The target is a DUF86 domain-containing protein from Halobacteria: MQQNDSNNTFKDEYDGSIAEKRLIVSDPNRINKNLAEGNIDIALLLTATKTEAILRNKLIQYFEIHTRAFSEVCGNKTLGWYIDKCNEKEIIDKQHREAFDDLKQKRNLLTHEYGYITQLQQNEEEMEEVKNIIEDCCDWFDSIHQHE

The starting design is a 94-residue minibinder: MKLFDLAKKFSPKEKRRLKKYVELLFDVYGLDESSNSEELFEAFVSMLAKHVPEEDEEEIVEEIKEFLDDYDGNINVDSFAPAFRVLIRYFRRQ

Folding the sequences together gives this model.
């Protein structure tokens, strides 16, 4: 529940459909379910999608703009762009910026590097790092919910 | 036209919203990173005072106000940019 003036979830009175889709895809229960089932690739992608959606909604609040108008202007922007702008506007701090940059890097490896899934399953250090990134992001998701 | 007289045509709320819209456009197009919203708003008001003929002044102010009121839901990048380009065009006239 959110609205209009806060995120998220979704909220914008004139474009609830887009926000609702992003919330459904990014449900934290789906992230945890995929972690428990060993689907680290799906958990990582869902985490990146949810992080981007939250950062997007925080920029919508910063600019005091409705979601649909923001989508018209920023529809082609990337997770990296959202991280950069949220950091510039001091919406996120340096530690979160670094965590989200790590998230972006792992998601990019997953989508662009042949065999990364195999490497991930065979390298305990890399697997633990990815799990820690996902868990840190989920902790951030929870902290935002408690303060809204 | 005096800068002070032109600035009076916008309410405090309208000035704040215009500054935020300009900031968003600069972020989207990667414009001057050193500028802040207040500097951008002051530059636009100063530009209008220098370059807008007195007879066009009300039309420009109304376009900006209508843009701010129409911003929700019906504005795409091309629609958003025409009001901004009107201001930039007058800024660059000599």

The site on the target is mostly helical. It offers aromatic and nonpolar side chains (Tyr62, Phe63, Ile65, Ala69, Phe70, Val73, Cys74, Trp81) among polar and charged ones (Glu64, His66, Arg68, Glu72, Lys77, Lys85, Glu88, Lys89). Every structure and binding outcome here comes from computation, and none from measurement.

Each variant adds mutations to the baseline, the best binder so far, and is compared with it. The first baseline is the starting design, which the calculation cannot place reliably on the target.

## Variant 1

Q: What comes of changing the binder's Glu23 to Asp in helix 1 and Asn76 to Asp in a loop?

A: The variant is predicted to bind worse and is dropped. One mutation shortens an acid and the other adds a negative charge, but neither design has a dependable placement, so contacts cannot explain the result.

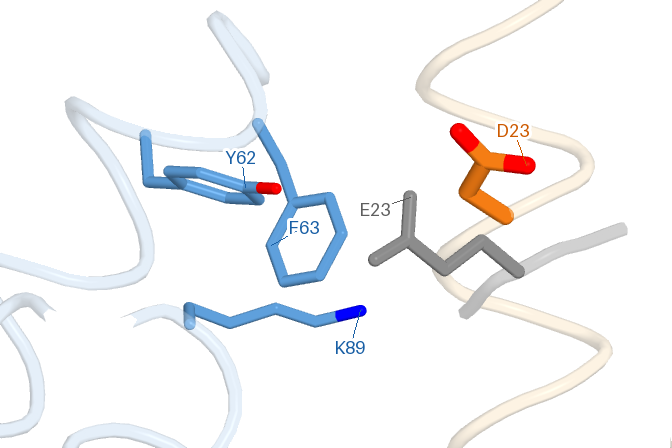
Glu23 to Asp, with the old side chain in gray, the new one in orange, and target Tyr62, Phe63 and Lys89 in blue. Throughout, dashed lines are the polar contacts of just the one model drawn; the description keeps to bonds found in a majority of the models.

## Variant 2

Q: How does the binder fare with Leu24 to Ile in helix 1 and Asp72 to Asn in a loop?

A: The calculation disfavors the pair, and the starting design stays. Isoleucine branches near the backbone and generally suits helices less well than leucine, but with the binding geometry still uncertain, the cause is unknown.

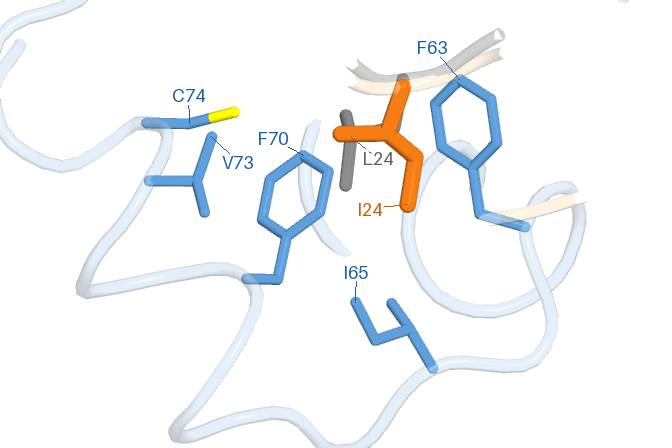
Leu24 to Ile, with target Phe63, Ile65, Phe70, Val73 and Cys74.

## Variant 3

Q: What is the effect of Ala83 to Lys and Tyr90 to Asp, both in helix 4?

A: This variant is predicted to bind far better and becomes the baseline. The binder now takes a definite position. Its Lys83 lies against target Val73 and hydrogen-bonds to that residue's backbone. Its Asp90 hydrogen-bonds to the backbone of target His66 and rests against His66 and Ala69.

A compact hydrogen-bond acceptor may fit beside this target loop better than a bulky tyrosine, while lysine offers reach that alanine lacks. Since the mutations arrive together, neither can take the credit alone.

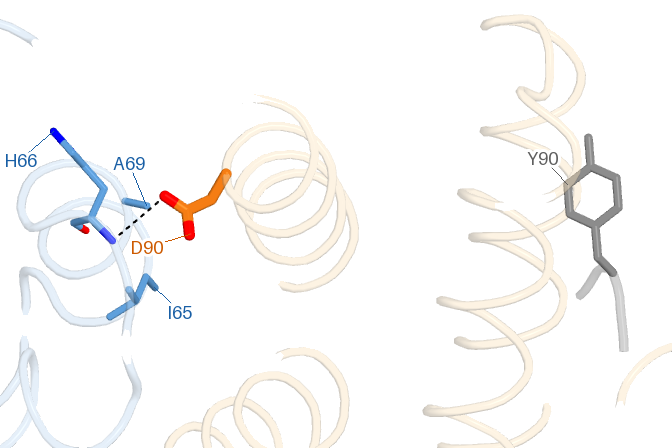
Tyr90 to Asp, with the old binder overlaid on the new pose, near target Ile65, His66 and Ala69.

## Variant 4

Q: What follows from Lys15 to Gln in helix 1 and Glu33 to Lys in a loop?

A: The pair is predicted to improve binding and is carried forward. Neither position keeps a consistent contact with the target, before or after. The only new feature is that binder Asp32 comes near target Glu88, a meeting of like charges that does not explain the gain.

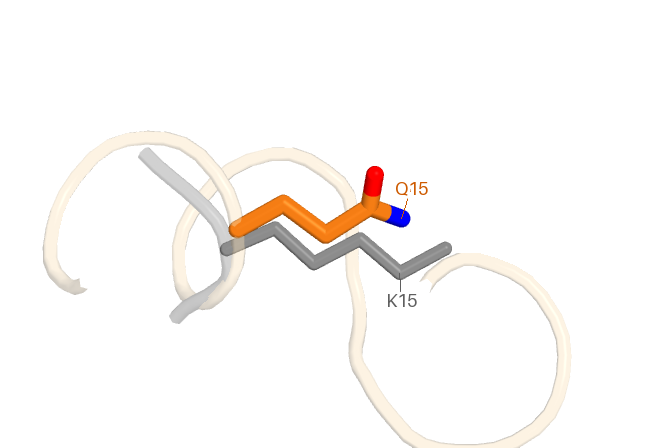
Lys15 to Gln, with no target residue near enough to draw.

## Variant 5

Q: How does the calculation treat Asp27 to Pro in helix 1 with Asp90 to Asn in helix 4?

A: It strongly disfavors them, so the baseline stands. There, binder Asp27 forms salt bridges with target Lys85 and Lys89, and binder Asp90 hydrogen-bonds to target His66. The variant has no reliable placement. Proline lacks the backbone NH that a helix uses for hydrogen bonding and may distort helix 1, though removing the charge at position 90 could also matter.

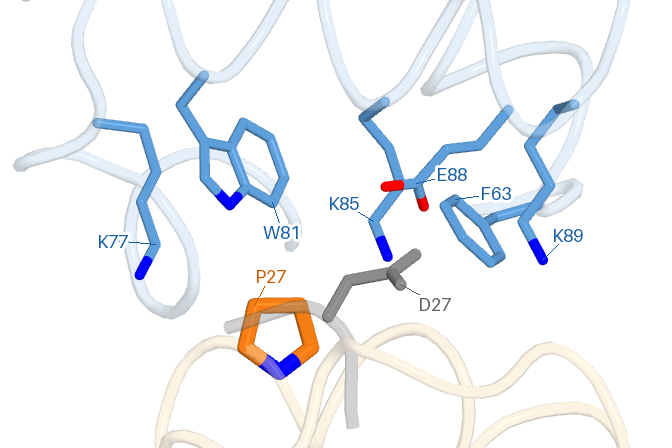
Asp27 to Pro, with target residues including Trp81, Lys85, Glu88 and Lys89.

## Variant 6

Q: What happens when helix 1 takes Arg17 to Gly and Glu23 to Phe?

A: The mutations are predicted to destabilize the complex greatly and are discarded. In the baseline, Arg17 only grazes target Glu64, whereas Glu23 hydrogen-bonds to target Tyr62, lies against Tyr62 and Phe63, and forms a salt bridge with Lys89. Phenylalanine can make neither polar interaction, and glycine tends to loosen helices. Either could explain why the binder no longer settles in a clear position.

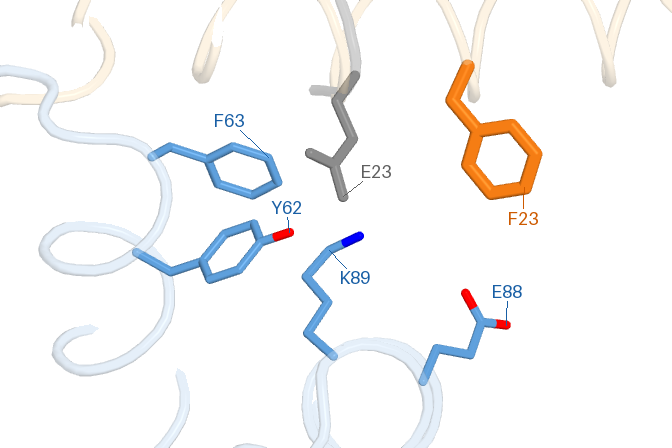
Glu23 to Phe, overlaid on the baseline pose, with target Tyr62, Phe63, Glu88 and Lys89.

## Variant 7

Q: What about Arg17 to Asn in helix 1, together with Gln94 to Ile at the binder's C-terminus?

A: The variant is far inferior by the score and is set aside. The faint contacts of Arg17 with target Glu64 and of Gln94 with target His66 disappear. Binder Arg93 also leaves His66, and binder Asp32 moves away from target Glu88. A looser hold on the target loop may contribute, but these modest changes do not fully account for so large a drop.

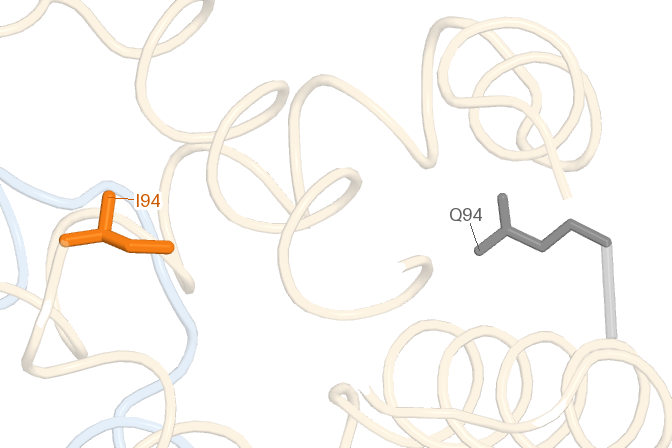
Gln94 to Ile, with the old binder overlaid on the new pose and no target residue close enough to show.

## Variant 8

Q: How do Lys20 to Tyr and Glu23 to Lys, about a turn apart in helix 1, affect the design?

A: They are predicted to impair binding severely and are not kept. The baseline's Lys20 hydrogen-bonds to the backbone of target Tyr62 and lies along Tyr62 and Phe63, but the variant cannot be placed with confidence. Lysine at position 23 would face target Lys89 with a like charge, plausibly turning attraction into repulsion. The rigid tyrosine ring may also fit poorly.

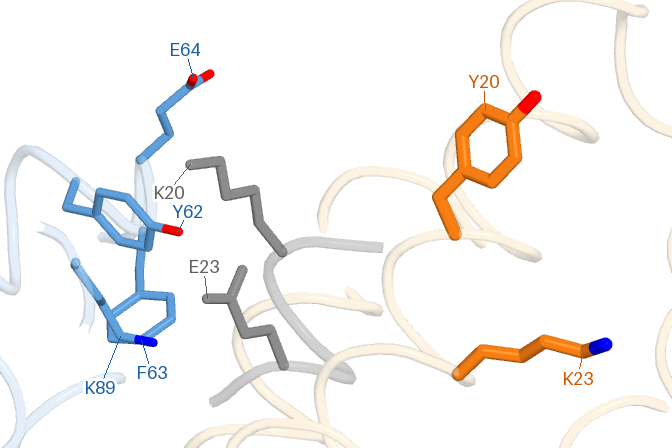
Lys20 to Tyr and Glu23 to Lys, overlaid on the baseline pose, with target Tyr62, Phe63, Glu64 and Lys89.

## Variant 9

Q: What do Lys20 to Arg and Val28 to Ile do in helix 1?

A: Predicted binding is about the same, and the baseline is retained. Arg20 preserves the lysine's contacts and adds a hydrogen bond to target Tyr62. Ile28, like valine, meets target Val73, Cys74 and Lys77, and its backbone hydrogen-bonds to Lys77. Elsewhere, binder Leu87 loses touch with Val73. Both mutated positions seem to accept similar chemistry, and an extra hydrogen bond need not bring a net gain.

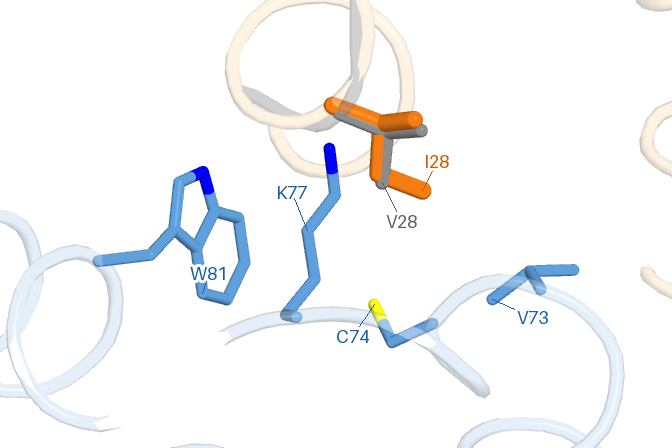
Val28 to Ile, with target Val73, Cys74, Lys77 and Trp81.

## Variant 10

Q: Where do Arg16 to His in helix 1 and Arg93 to Glu in the binder's tail leave the design?

A: It is roughly level by the score, so neither mutation is adopted. At position 16, a hydrogen bond to target Glu64 replaces a salt bridge. Arg93 rests against target His66, whereas Glu93 only brushes His66 and Arg68. Binder Leu24 gains contact with target Cys74. Neither arginine appears essential, although opposing effects could be cancelling.

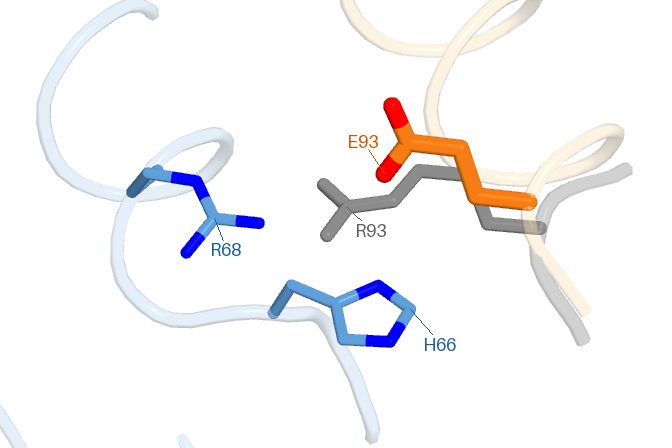
Arg93 to Glu, with target His66 and Arg68.

## Variant 11

Q: What results from Arg16 to Phe in helix 1 and Lys83 to Glu in helix 4?

A: The variant is predicted to bind far worse and is rejected. Phe16 touches target Glu64 but cannot form the salt bridge, and Glu83 loses the lysine's contact with target Val73. The binder shifts: its Val28 parts from target Lys77, its Val86 parts from target Ala69, and its Lys33 approaches the like charge of target Lys85. Either mutation may remove an interaction that keeps the helices aligned on the site.

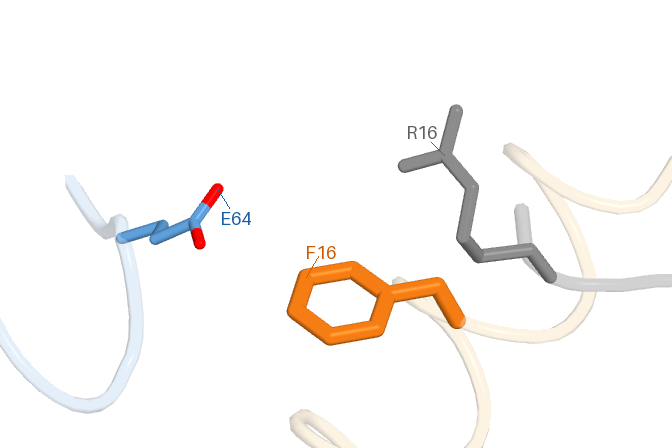
Arg16 to Phe, with the old binder overlaid on the new pose, beside target Glu64.

## Variant 12

Q: How does helix 1 respond to Arg17 to Tyr and Glu23 to Asp?

A: This pair is heavily disfavored by the calculation, and the baseline holds. The binder's position becomes uncertain. Aspartate keeps the charge of Glu23 but is one carbon shorter, so it may fail to reach target Tyr62 and Lys89. Yet variants 6 and 7 also replace Arg17 and also fall sharply, so that residue may matter more than its light contact with target Glu64 suggests.

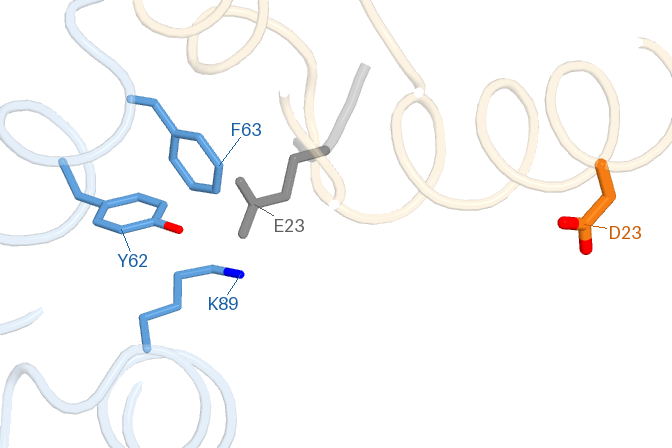
Glu23 to Asp, overlaid on the baseline pose, with target Tyr62, Phe63 and Lys89.

## Variant 13

Q: What is predicted for Val86 to Glu and Leu87 to Pro, neighbors in helix 4?

A: They are predicted to destabilize the complex severely, and both are dropped. In the baseline, Val86 sits against target Ala69, Glu72 and Val73, and Leu87 also meets Val73. The variant has no well-defined binding geometry. Glutamate would bring a charge onto a partly nonpolar patch beside another acid, and proline may kink the helix.

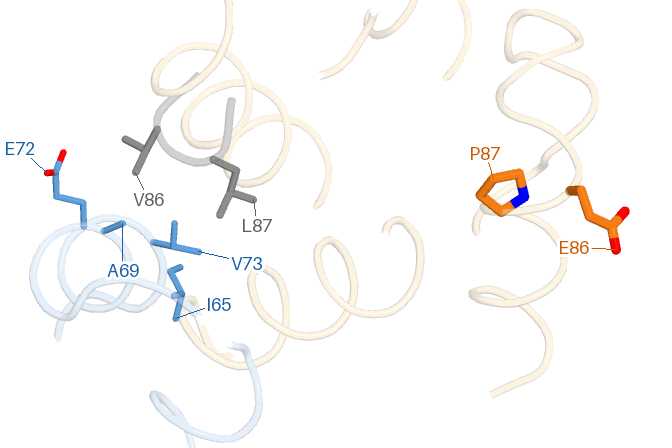
Val86 to Glu and Leu87 to Pro, overlaid on the baseline pose, with target Ile65, Ala69, Glu72 and Val73.

## Variant 14

Q: What happens with Lys8 to Ser and Gly73 to Ile, both in binder loops?

A: The calculation favors this variant, which becomes the baseline. Neither position engages the target steadily, before or after. Binder Leu24 picks up contact with target Cys74, but that contact also appears in variant 10 without a gain. An effect on the binder's own fold is possible, though the contacts leave the cause open.

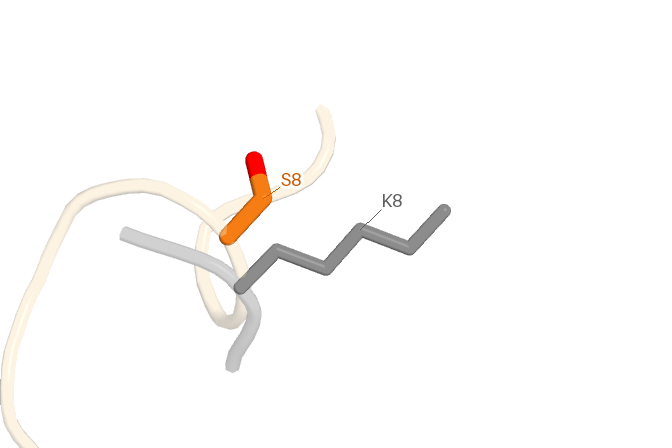
Lys8 to Ser, with no target residue within drawing range.

## Variant 15

Q: How does the design fare with Met47 to Leu in helix 2 and Arg93 to Ala in the tail?

A: The calculation shows no clear preference, so the baseline stays. Position 47 has no lasting target contact with either side chain. Ala93 only skims target His66, where arginine makes fuller contact, but it also removes a positive charge near target Arg68. These effects may offset each other, or both may be small.

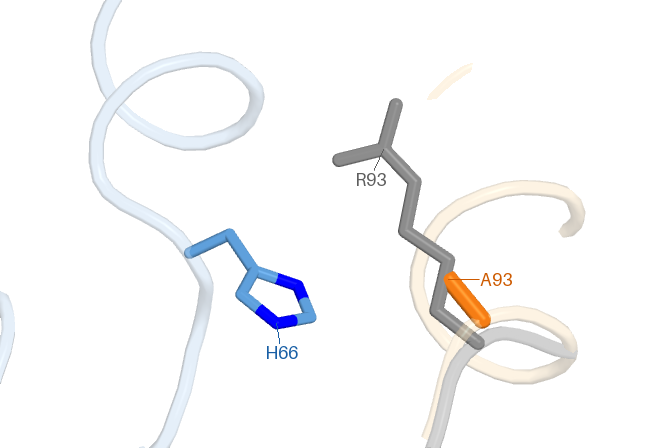
Arg93 to Ala, with target His66.

## Variant 16

Q: What if Arg93 to Ala is paired instead with Asp27 to Ala in helix 1?

A: Predicted binding is essentially unchanged, and the variant is not adopted. Ala27 still touches target Lys85 but gives up the salt bridges to Lys85 and Lys89. Ala93 again grazes target His66, and binder Glu23 settles against Lys89.

The lost salt bridges may cost little because Asp27 also sits near a like charge, target Glu88. In hindsight, the drop in variant 5 more likely reflects the proline or Asn90 than the missing charge at position 27.

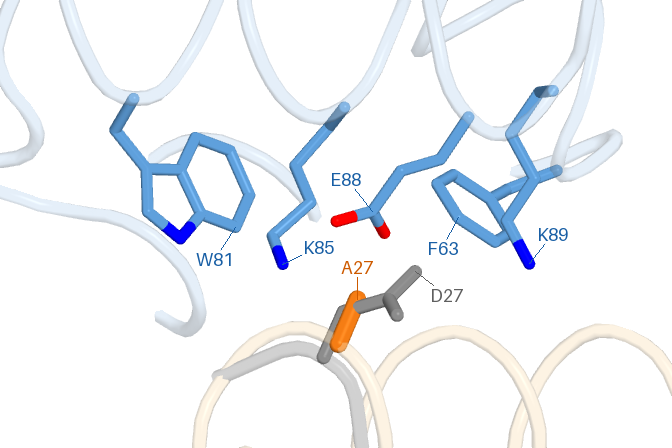
Asp27 to Ala, with target Phe63, Trp81, Lys85, Glu88 and Lys89.

## Variant 17

Q: What comes of Leu24 to Lys in helix 1 and Leu87 to Thr in helix 4?

A: The pair is predicted to impair binding greatly and is discarded. The baseline's Leu24 nestles among target Phe63, Phe70, Val73 and Cys74, while its Leu87 helps cover Val73. Burying lysine in that hydrophobic pocket is probably costly, and threonine offers less nonpolar surface than leucine. Both may contribute to the loss of a definite placement.

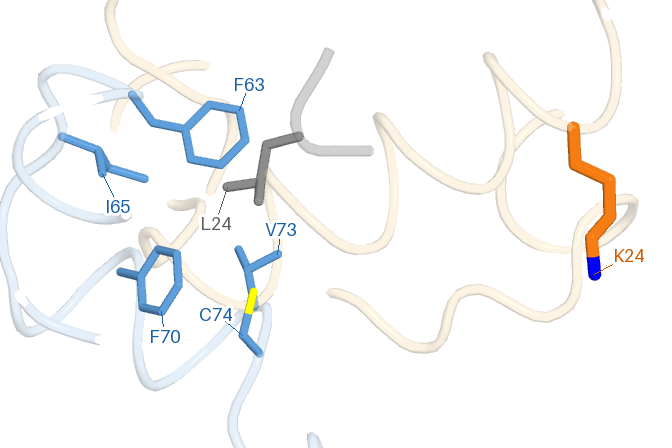
Leu24 to Lys, overlaid on the baseline pose, with target Phe63, Ile65, Phe70, Val73 and Cys74.

## Variant 18

Q: What is the effect of Lys20 to Ala and Leu24 to Arg in helix 1?

A: By the score this variant is far inferior, and the baseline remains. No trustworthy arrangement of the complex emerges. Alanine cannot supply the lysine's hydrogen bond to the backbone of target Tyr62, and arginine would put a charge into the pocket that Leu24 fills. The parallel with variant 17 suggests that this pocket rejects positive charge, though neither variant isolates position 24.

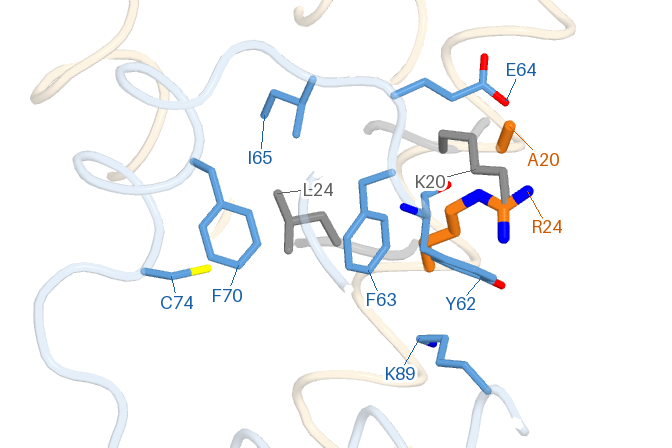
Leu24 to Arg and Lys20 to Ala, overlaid on the baseline pose, with target residues including Tyr62, Phe63, Phe70 and Cys74.

## The design and its interface

The best design overall is variant 14: MKLFDLASKFSPKEQRRLKKYVELLFDVYGLDKSSNSEELFEAFVSMLAKHVPEEDEEEIVEEIKEFLDDYDININVDSFAPKFRVLIRDFRRQ

It carries Lys8 to Ser, Lys15 to Gln, Glu33 to Lys, Gly73 to Ile, Ala83 to Lys and Tyr90 to Asp. It is predicted to bind far better than the starting design, with a confidently modelled interface.

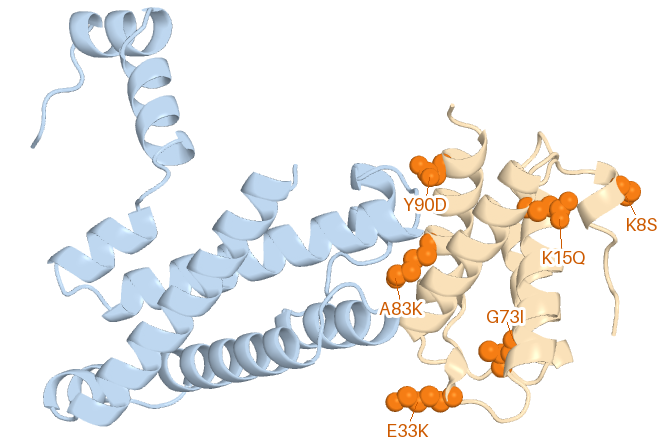
The whole final complex, with the target in pale blue, the binder in pale orange, and side chains that differ from the start as orange spheres.

The predictions favor a binder that presents helices 1 and 4 with a nonpolar center. Binder Leu24 fills the pocket formed by target Phe63, Phe70, Val73 and Cys74, while binder Val86 and Leu87 cover target Val73. Around them, binder Tyr21 meets target Ile65, and valine or isoleucine at position 28 meets target Lys77.

At the rim, the predictions favor polar side chains of suitable length: glutamate at 23 for target Tyr62 and Lys89, lysine or arginine at 20 for the Tyr62 backbone, and a hydrogen-bond donor at 16 for Glu64. On helix 4 they favor Lys83 and Asp90 together, facing target Val73 and His66 respectively. Binder positions 27 and 93 tolerate alanine, whereas Arg17 is safer kept despite its slight contact.

The calculation disfavors variants that put charge at 24 or 86, place proline in either interface helix, reverse the charge at 83, or replace Glu23, even with a shorter acid. Because all mutations come in pairs, each of these single-position preferences remains an inference.